Computational notebook: a nanobody against a DUF3158 family protein

A glutamate on an exposed helix marks the middle of this site, with a second glutamate beside it and an arginine three positions before it. The target is a DUF3158 family protein from Entomomonas, and the sequence shown may be one domain of it. The binder is a nanobody. Nobody has measured binding here: every structure and every outcome below comes from a structure prediction model.

Target sequence: MQNSEQSAYKLAEQIVSSSAEQIASLKGLLKGKGEHEDSALLISHAKYLKPKIFRLMEELLVIVNQPPYTLFDLRMRIQNSAGDNSYLRWRNSDFTLMGVHIWENAMLNPPVRNEQSLKWLNDLAYFEIARLELNKHMSYLSILSKQHKEHLQNLDKVTMVLKKSTEQFKR
Starting binder sequence: QVQLVESGGGLVQPGRSLRLSCAASGYNISSDGMAWYRQAPGKQRELVASIFSDGGTKYADSVKGRFTISRDNGKNTVYLQMNSLKPEDTAVYYCNVQTIDYWGQGTQVTVSS

Predicted complex (target, then binder):
């Protein structure tokens, strides 16, 4: 049931909570003994979670990129980077500027100074928190996956070097 | 190189239906969220409907139950089925690629008796 009274702040809060729940699903896999299967499962699960975090990023864009927040000359975007990372980024409305300082300037220069704009500033502050949390979660999945892929390669190399070394002792 | 071309707008009587199309080129929409917005004269642009990369949808309260967003990834196209149209739905409708915040030129929908 859609609740039309639910604030943008609460919707963003639910997004961050959902993202944290997705990340928490790694907990059991991180307790592994460092075996080859443990790393493979972790890589696979991280790959499974990335689109779920991405969907939450998309939901945050819907909340942020509409009035009244667009009155602050602010837009949020998802940007892809090298290494298959997606992250949330602030931009001005005509995309001539980028970075967190756009959000900072908007916070310091609201279009109207009244009780209603104070409420919007609180929302915008939480949207920056949500941006940071979702970016952190996405980065964590990427770093975790990369570290375990390197670990698997190194374990394979240990096996290969040992085989090569012991074969040198055969006659 | 990204292009979004909206079509399907027009003049219709209240209670009738229209289907808007947004054909994308230079960008694969299957990996992105898409949205329809509308802007009536003298009003701010407002979100109408979103379809997310996983196929999930969300709608503005004013159009729930009457409008349906969908997409055909094979045609790289997103649709807005607008049923039970009201004069209040009169606006220019814009297609949007959410992650890159790219917009089409818009298509006019006018609901008038």
């Amino acid at each position: 049931m859609q609740n039309s009274e639910q604030s943008a702040y609460k919707l963003a809060e639910q997004i961050v909570s959902s993202s944290a729940e997705q990340i928490a699903s790694l907990k059991g896999l991180l307790k592994g003994k460092g075996e080859h299967e443990d790393s493979a499962l972790l890589i696979s699960h991280a790959k499974y979670l990335k689109p779920k975090i991405f969907r939450l990023m998309e939901e945050l864009l819907v909340i942020v990129n509409q009035p009244p927040y667009t009155l602050f000359d602010l837009r949020m975007r998802i940007q892809n980077s090298a290494g298959d990372n997606s992250y949330l980024r602030w931009r001005n409305s005509d995309f001539t500027l980028m970075g967190v300082h756009i959000w900072e300037n908007a916070m310091l220069n609201p279009p109207v100074r009244n009780e209603q704009s104070l409420k919007w500033l609180n929302d915008l502050a939480y949207f920056e928190i949500a941006r940071l949390e979702l970016n952190k979660h996405m980065s964590y999945l990427s770093i975790l996956s990369k570290q375990h892929k390197e670990h698997l390669q190194n374990l394979d190399k240990v096996t290969m070097v040992l085989k090569k070394s012991t074969e040198q002792f055969k006659r | 190189q990204v292009q979004l071309v909206e079509s399907g707008g027009g003049l219709v009587q209240p209670g009738r239906s229209l289907r808007l199309s947004c054909a994308a080129s230079g960008y694969n929409i299957s990996s992105d969220g898409m949205a329809w917005y509308r802007q009536a004269p003298g009003k701010q642009r407002e979100l109408v409907a979103s379809i997310f990369s996983d196929g999930g949808t969300k709608y503005a309260d004013s159009v729930k139950g009457r409008f349906t967003i969908s997409r055909d990834n094979g045609k790289n196209t997103v649709y807005l089925q607008m049923n039970s149209l009201k004069p209040e739905d009169t606006a220019v409708y814009y297609c949007n690629v959410q992650t890159i915040d790219y917009w089409g030129q818009g298509t006019q929908v006018t609901v008038s008796s």

Numbering runs sequentially along each chain, so the binder's numbers are not those of a standard antibody scheme. On the target, the central glutamate is Glu58, its neighbor is Glu59, and the arginine is Arg55. Phe54, Leu61 and Val62 add greasy surface to the same region. Beside it lie a strand patch, Arg75, Arg77 and Ile78, and loop residues that include Asn65, Gln66, Pro67 and Phe95.

In the starting model, the binder's Ser53, in CDR2, hydrogen-bonds to Glu58 through both its side chain and its backbone. Next to it, Asp54 forms a salt bridge with Arg55, Lys58 forms one with Glu59, and Phe52 lies against Arg55, Glu58, Glu59 and Val62. From CDR3, Thr99, Ile100 and Asp101 reach the strand patch. Each step below changes the parent sequence, meaning the best design so far.

Step 1. Evaluated G33V, in CDR1. This binder is predicted to bind more strongly than the parent sequence, and the mutation is carried forward. Gly33 offers only a backbone hydrogen bond to the target's Glu58. Val33 gives that up and rests its side chain against Glu58 instead. Around it, CDR3 resettles: Gln98 now touches Val62, and Asp101 moves from Arg77 to Arg75. A likely reason is that valine supplies side-chain surface that glycine lacks.

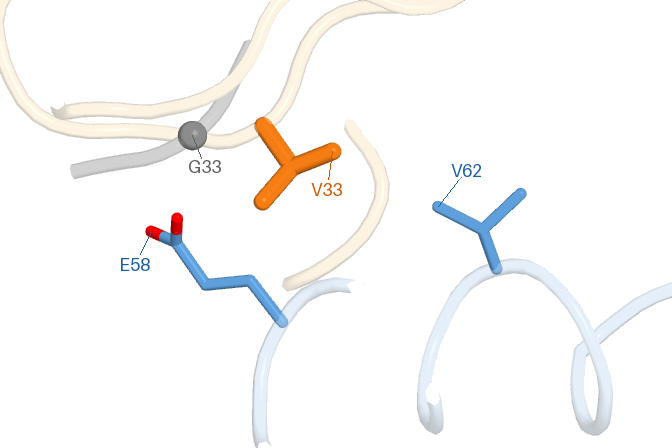
Close-up of G33V with target residues Glu58 and Val62; the old side chain is gray, the new one orange and the target blue. Only one of the repeated predictions is pictured each time, with dashes for its possible hydrogen bonds; the discussion ignores those that don't recur across predictions.

Step 2. S53G, in CDR2, vs. the parent sequence: weaker, by prediction. The mutation is dropped. Ser53 holds the target's Glu58 with two hydrogen bonds, one from its backbone and one from its side chain. Gly53 keeps the backbone bond but has no side chain to make the other. The lost polar contact probably accounts for the drop.

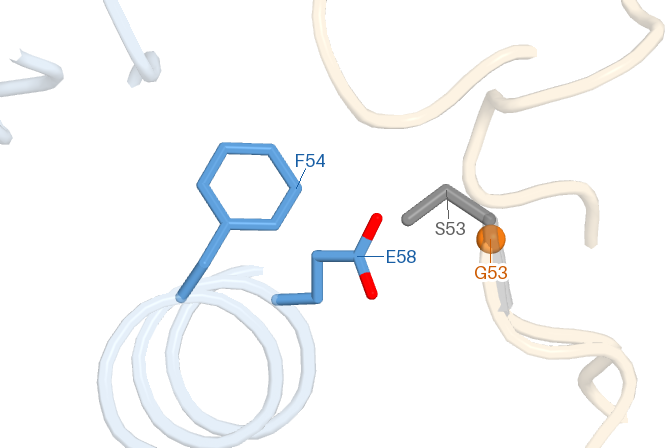
Close-up of S53G with target residues Phe54 and Glu58.

Step 3. Regarding the target, the S53I variant is predicted to be a far worse binder than the parent sequence, and Ser53 stays. The model finds no placement for this variant that it trusts, so there are no new contacts to read. Isoleucine is bulkier than serine and cannot form a side-chain hydrogen bond, which makes it a poor presumed match for the charged Glu58.

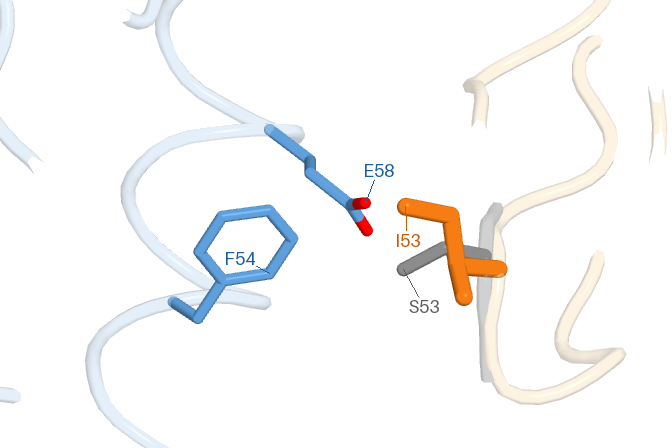
Close-up of S53I with target residues Phe54 and Glu58.

Step 4. D54Y + D101Q, in CDR2 and CDR3 within the binding region, strongly disfavors binding to the target in the prediction. Both mutations are dropped. In the parent sequence, Asp54 pairs with the target's Arg55 and Asp101 pairs with Arg75, each through a salt bridge. The variant has no reliable modelled pose. Both replacements remove a negative charge that faced an arginine, a plausible cause, but this step cannot divide the loss between them.

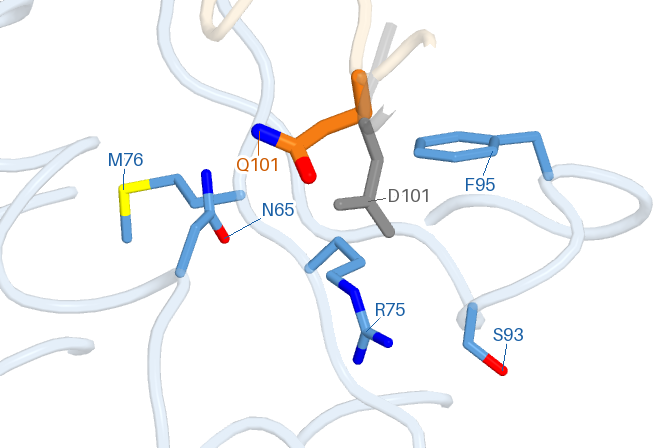
Close-up of D101Q with target residues Asn65, Arg75, Met76, Ser93 and Phe95.

Step 5. Under F52L + T99Y, in CDR2 and CDR3, binding to the target is predicted to be better, and both mutations are carried forward. Leu52 keeps Arg55, Glu58 and Glu59 but lets go of Val62. Thr99 had only a backbone hydrogen bond to Arg77; Tyr99 keeps it, adds a hydrogen bond to Glu58 and lies against Leu61. The whole pose shifts, and framework residues Tyr37 and Arg45 now reach Val62 and Pro67. Tyrosine's ring and hydroxyl may explain the new contacts, but the pair was tested together, so neither mutation earns the credit here.

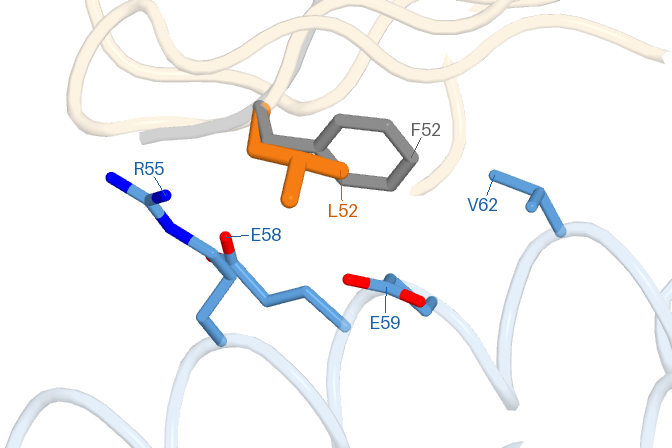
Close-up of F52L with target residues Arg55, Glu58, Glu59 and Val62.

Step 6. So, the S50N + K58Y variant versus the parent sequence: the variant is expected to bind far weaker. Both CDR2 mutations are dropped. Ser50 had been touching the target's Val62, and Lys58 had been lying along Glu59. No dependable pose emerges for the variant, so its contacts cannot explain the fall. Losing lysine's positive charge beside Glu59 is one possible contributor; the share due to Asn50 is unknown.

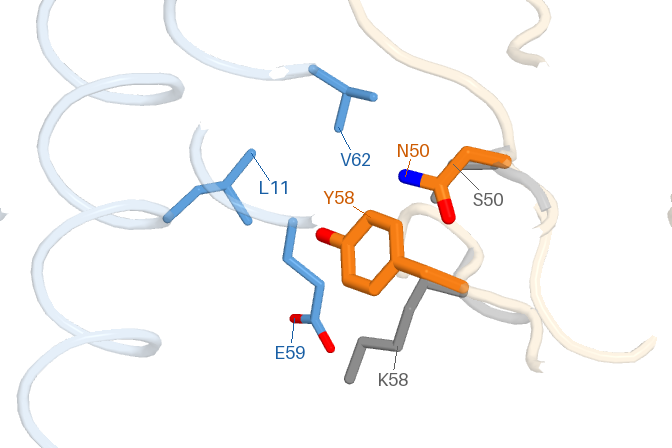
Close-up of S50N and K58Y, laid onto the earlier design's pose, with target residues Leu11, Glu59 and Val62.

Step 7. Evaluated K58R, again in CDR2. This binder is predicted to bind about as strongly as the parent sequence, which remains unchanged. Lys58 lies against the target's Glu59; Arg58 does the same and is also modelled in a salt bridge with it. Both side chains are long and positively charged, which probably explains why the swap costs nothing. The extra salt bridge brings no visible gain.

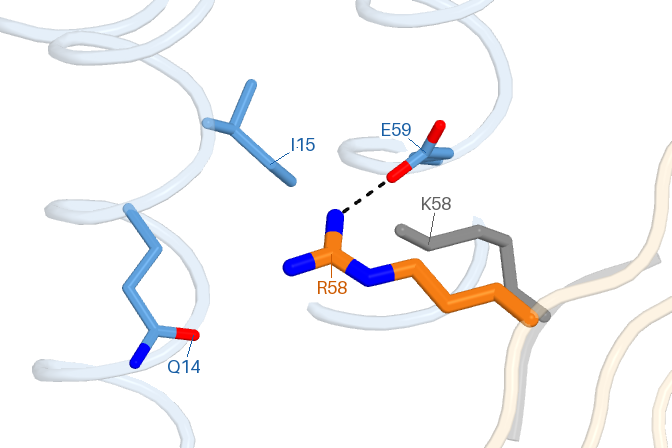
Close-up of K58R with target residues Gln14, Ile15 and Glu59.

Step 8. Y99S, in CDR3, vs. the parent sequence: much weaker, by prediction. Tyr99 is kept. It hydrogen-bonds to the target's Glu58, lies against Leu61 and holds Arg77 through its backbone. Ser99 manages only slight contact with Arg77 and Phe95. Nearby, Gln98 loses Leu61 and Trp103 loses Gln66. Serine is probably too small to replace tyrosine's broad, aromatic contact surface.

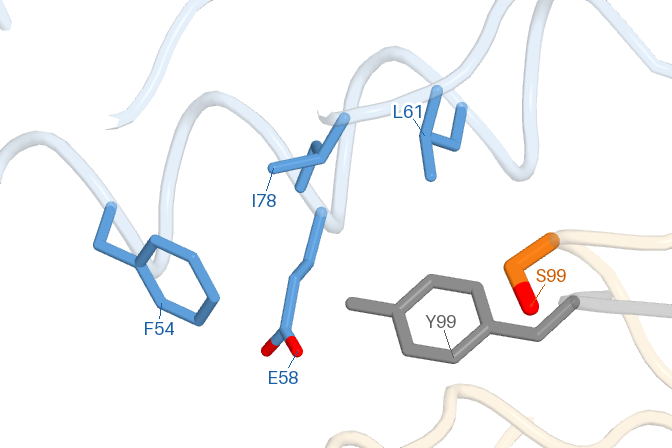
Close-up of Y99S with target residues Phe54, Glu58, Leu61 and Ile78.

Step 9. Regarding the target, the D101G variant is predicted to be a worse binder than the parent sequence, so Asp101 stays. This CDR3 aspartate lies against the target's Arg75 and forms a salt bridge with it. Gly101 has neither contact and only grazes Phe95, while neighboring Gln98 lets go of Leu61. The missing negative charge opposite Arg75 is the likely reason.

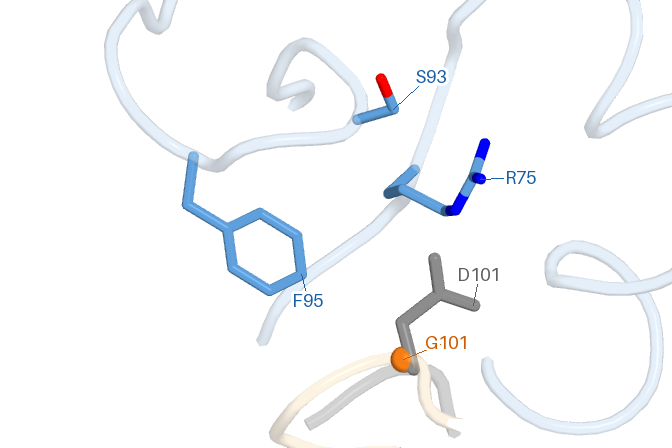
Close-up of D101G with target residues Arg75, Ser93 and Phe95.

Step 10. K58Y, tried alone within the binding region in CDR2, disfavors binding to the target in the prediction, and Lys58 is kept. Tyr58 leaves the target's Glu59 and settles against Leu11 instead; the framework's Trp103 also loses Gln66. Tyrosine can meet a greasy leucine, but it carries no positive charge for Glu59, and that trade appears unfavorable. The drop is smaller than when S50N came along with it.

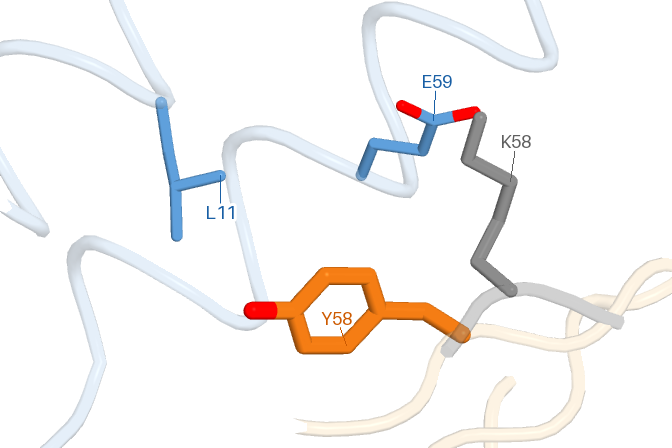
Close-up of K58Y with target residues Leu11 and Glu59.

Step 11. Under D54Q + Q98W, in CDR2 and CDR3, binding to the target is predicted to be far worse. Neither mutation is kept. Asp54 had its salt bridge with the target's Arg55, and Gln98 had been touching Leu61, Val62 and Asn65. The model cannot place the variant with confidence. Glutamine is neutral where aspartate was charged, and tryptophan is much bulkier than glutamine; either change could hurt, and the step does not separate them.

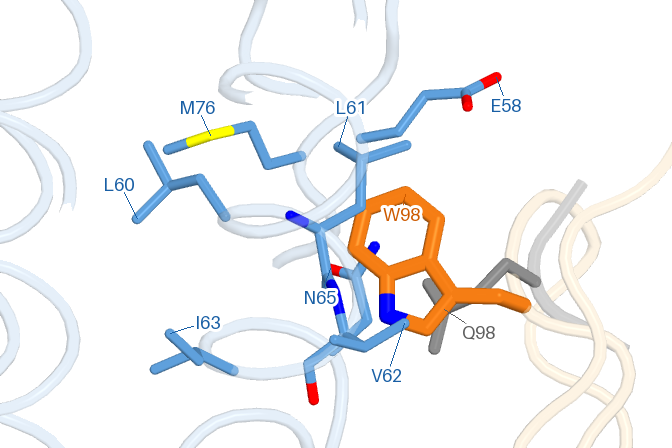
Close-up of Q98W, laid onto the earlier design's pose, with target residues Glu58, Leu60, Leu61, Val62, Ile63, Asn65 and Met76.

Step 12. So, the L52F variant versus the parent sequence: the variant is expected to bind tighter, and it becomes the new parent. This restores the original CDR2 phenylalanine while keeping Tyr99. Leu52 and Phe52 touch the same three target residues, Arg55, Glu58 and Glu59, so the list of contacts does not explain the gain. Phenylalanine's larger aromatic face may simply cover them better.

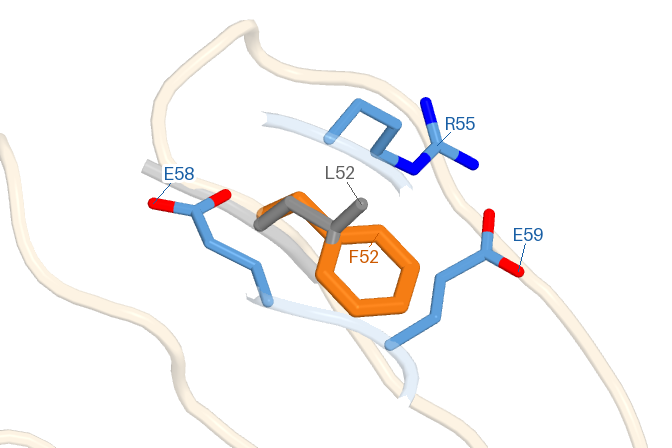
Close-up of L52F with target residues Arg55, Glu58 and Glu59.

Step 13. Evaluated S53N, in CDR2. This binder is predicted to bind much more weakly than the parent sequence, and Ser53 is retained. Asn53 keeps the backbone hydrogen bond to the target's Glu58 but not the side-chain one. Gln98 and Trp103 also lose their contacts with Leu61 and Gln66. Asparagine is polar too, so polarity alone does not seem to be enough; its larger size may be the problem.

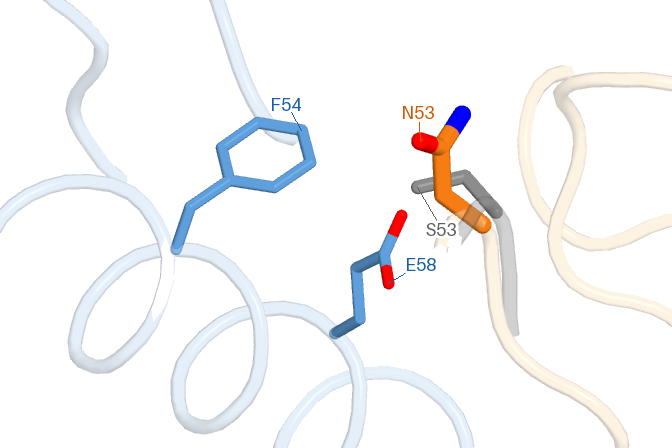
Close-up of S53N with target residues Phe54 and Glu58.

Step 14. S50L, in CDR2, vs. the parent sequence: weaker, by prediction. Ser50 is kept. It has only marginal contact with the target's Val62, whereas Leu50 lies firmly against it. Yet the pose shifts: Tyr99 gains contact with Glu58 and Ile78, while Tyr37 and Leu47 lose Val62 and Arg45 loses Pro67. The bulkier leucine probably buys its local contact at the framework's expense.

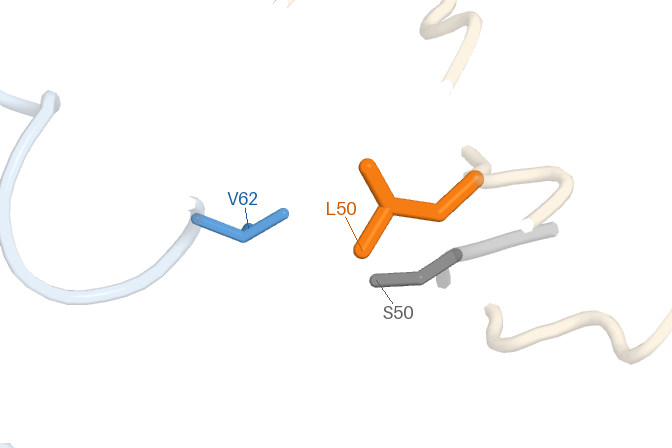
Close-up of S50L with target residue Val62.

Step 15. Regarding the target, the D54P variant is predicted to be a far worse binder than the parent sequence, so Asp54 remains. This CDR2 aspartate forms a salt bridge with the target's Arg55. The model gives no trustworthy pose with Pro54, so the replacement's contacts stay unknown. Proline has no charge to offer the arginine, which is the simplest likely reason.

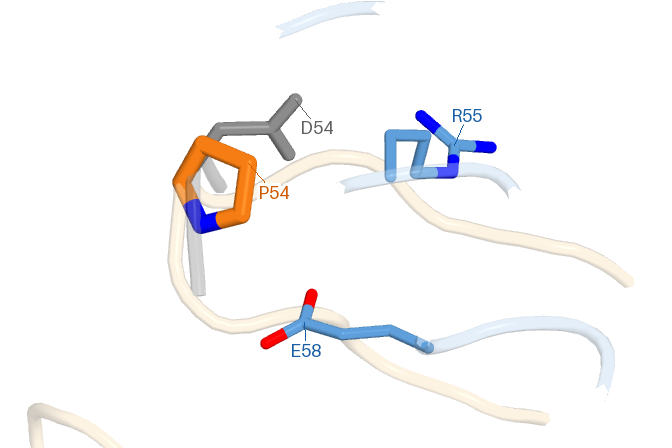
Close-up of D54P with target residues Arg55 and Glu58.

Step 16. F52W, within the binding region in CDR2, strongly disfavors binding to the target in the prediction, and Phe52 stays. Phe52 lies against the target's Arg55, Glu58 and Glu59. With Trp52 no reliable pose is found, so the contacts offer no direct explanation. Tryptophan is aromatic as well, which suggests that its extra bulk is what fails to fit.

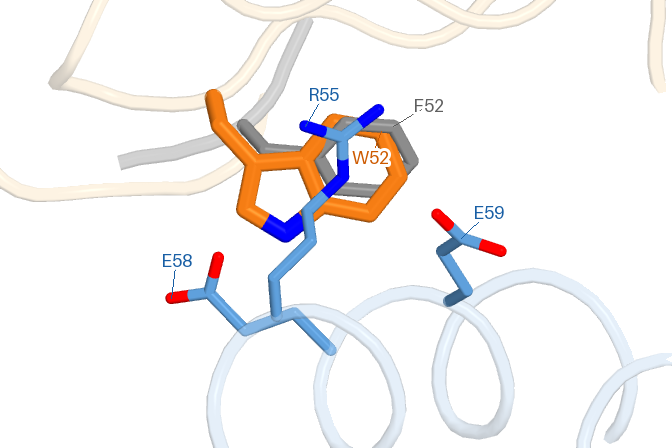
Close-up of F52W, laid onto the earlier design's pose, with target residues Arg55, Glu58 and Glu59.

Step 17. Under Q98L + Y99S, both in CDR3, binding to the target is predicted to be far worse, and neither mutation is kept. Leu98 still touches the target's Leu61 and Val62 but loses the hydrogen bond to Asn65. Ser99 keeps only the backbone bond to Arg77, without tyrosine's contacts to Glu58 and Leu61. Tyr37, Arg45 and Trp103 lose their contacts as well. Y99S alone was already far weaker in step 8, so the small serine may explain much of this; the effect of Leu98 is not isolated.

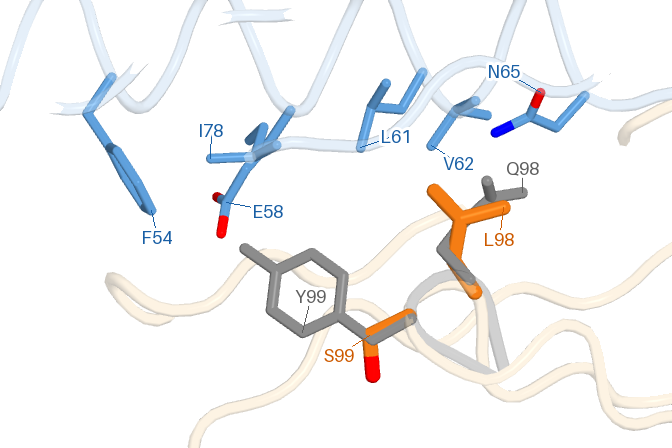
Close-up of Q98L and Y99S with target residues Phe54, Glu58, Leu61, Val62, Asn65 and Ile78.

The best design overall is the one from step 12. It differs from the start at just two positions, Val33 and Tyr99, since Phe52 returned to its original identity. It is predicted to bind far more strongly than the start.

Final binder sequence: QVQLVESGGGLVQPGRSLRLSCAASGYNISSDVMAWYRQAPGKQRELVASIFSDGGTKYADSVKGRFTISRDNGKNTVYLQMNSLKPEDTAVYYCNVQYIDYWGQGTQVTVSS

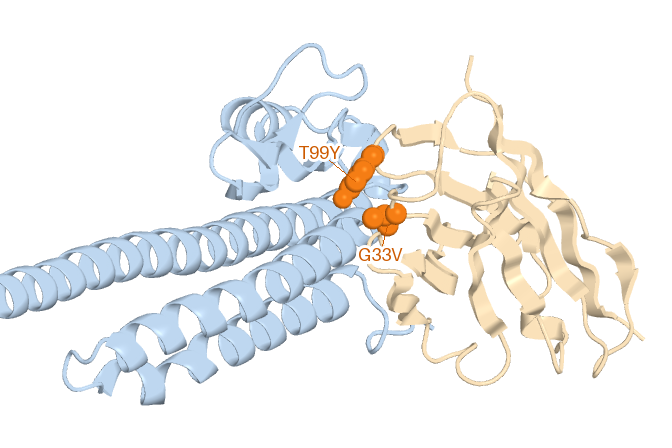
The whole final complex, target pale blue and binder pale orange, with the side chains that differ from the start as orange spheres.

What this target wants, as far as the predictions go, is a binder that answers its charges and fits closely around Glu58. In CDR2, position 53 favors serine: glycine, asparagine and isoleucine all lose ground, which points to a small side chain that can hydrogen-bond to Glu58. Position 54 favors aspartate opposite Arg55. Proline alone is far weaker there, while tyrosine and glutamine failed only in company with other mutations. Position 58 favors a positive charge beside Glu59, with lysine and arginine about equal and tyrosine weaker.

Position 52 favors phenylalanine, with leucine somewhat weaker and tryptophan far weaker, so an aromatic ring helps only up to a certain size. Position 50 seems best left small: leucine is weaker, and asparagine was tried only alongside K58Y.

In CDR1, valine at position 33 is favored over glycine. In CDR3, Tyr99 looks central, reaching both Glu58 and Leu61. Serine there is far weaker, and because undoing F52L later helped, the gain in step 5 more likely came from T99Y, though that mutation was never tested alone. Position 101 favors aspartate facing Arg75; glycine is weaker, and glutamine was seen only in a pair. Gln98 makes useful-looking contacts, but its replacements were never tested alone, so its importance remains open.

The predictions advise against removing charges that face Arg55, Glu59 or Arg75, against adding bulk at positions 50, 52 or 53, and against trading Tyr99 for something small. They also caution that one new contact is no guarantee of improvement, since Leu50 gained one while the framework lost several.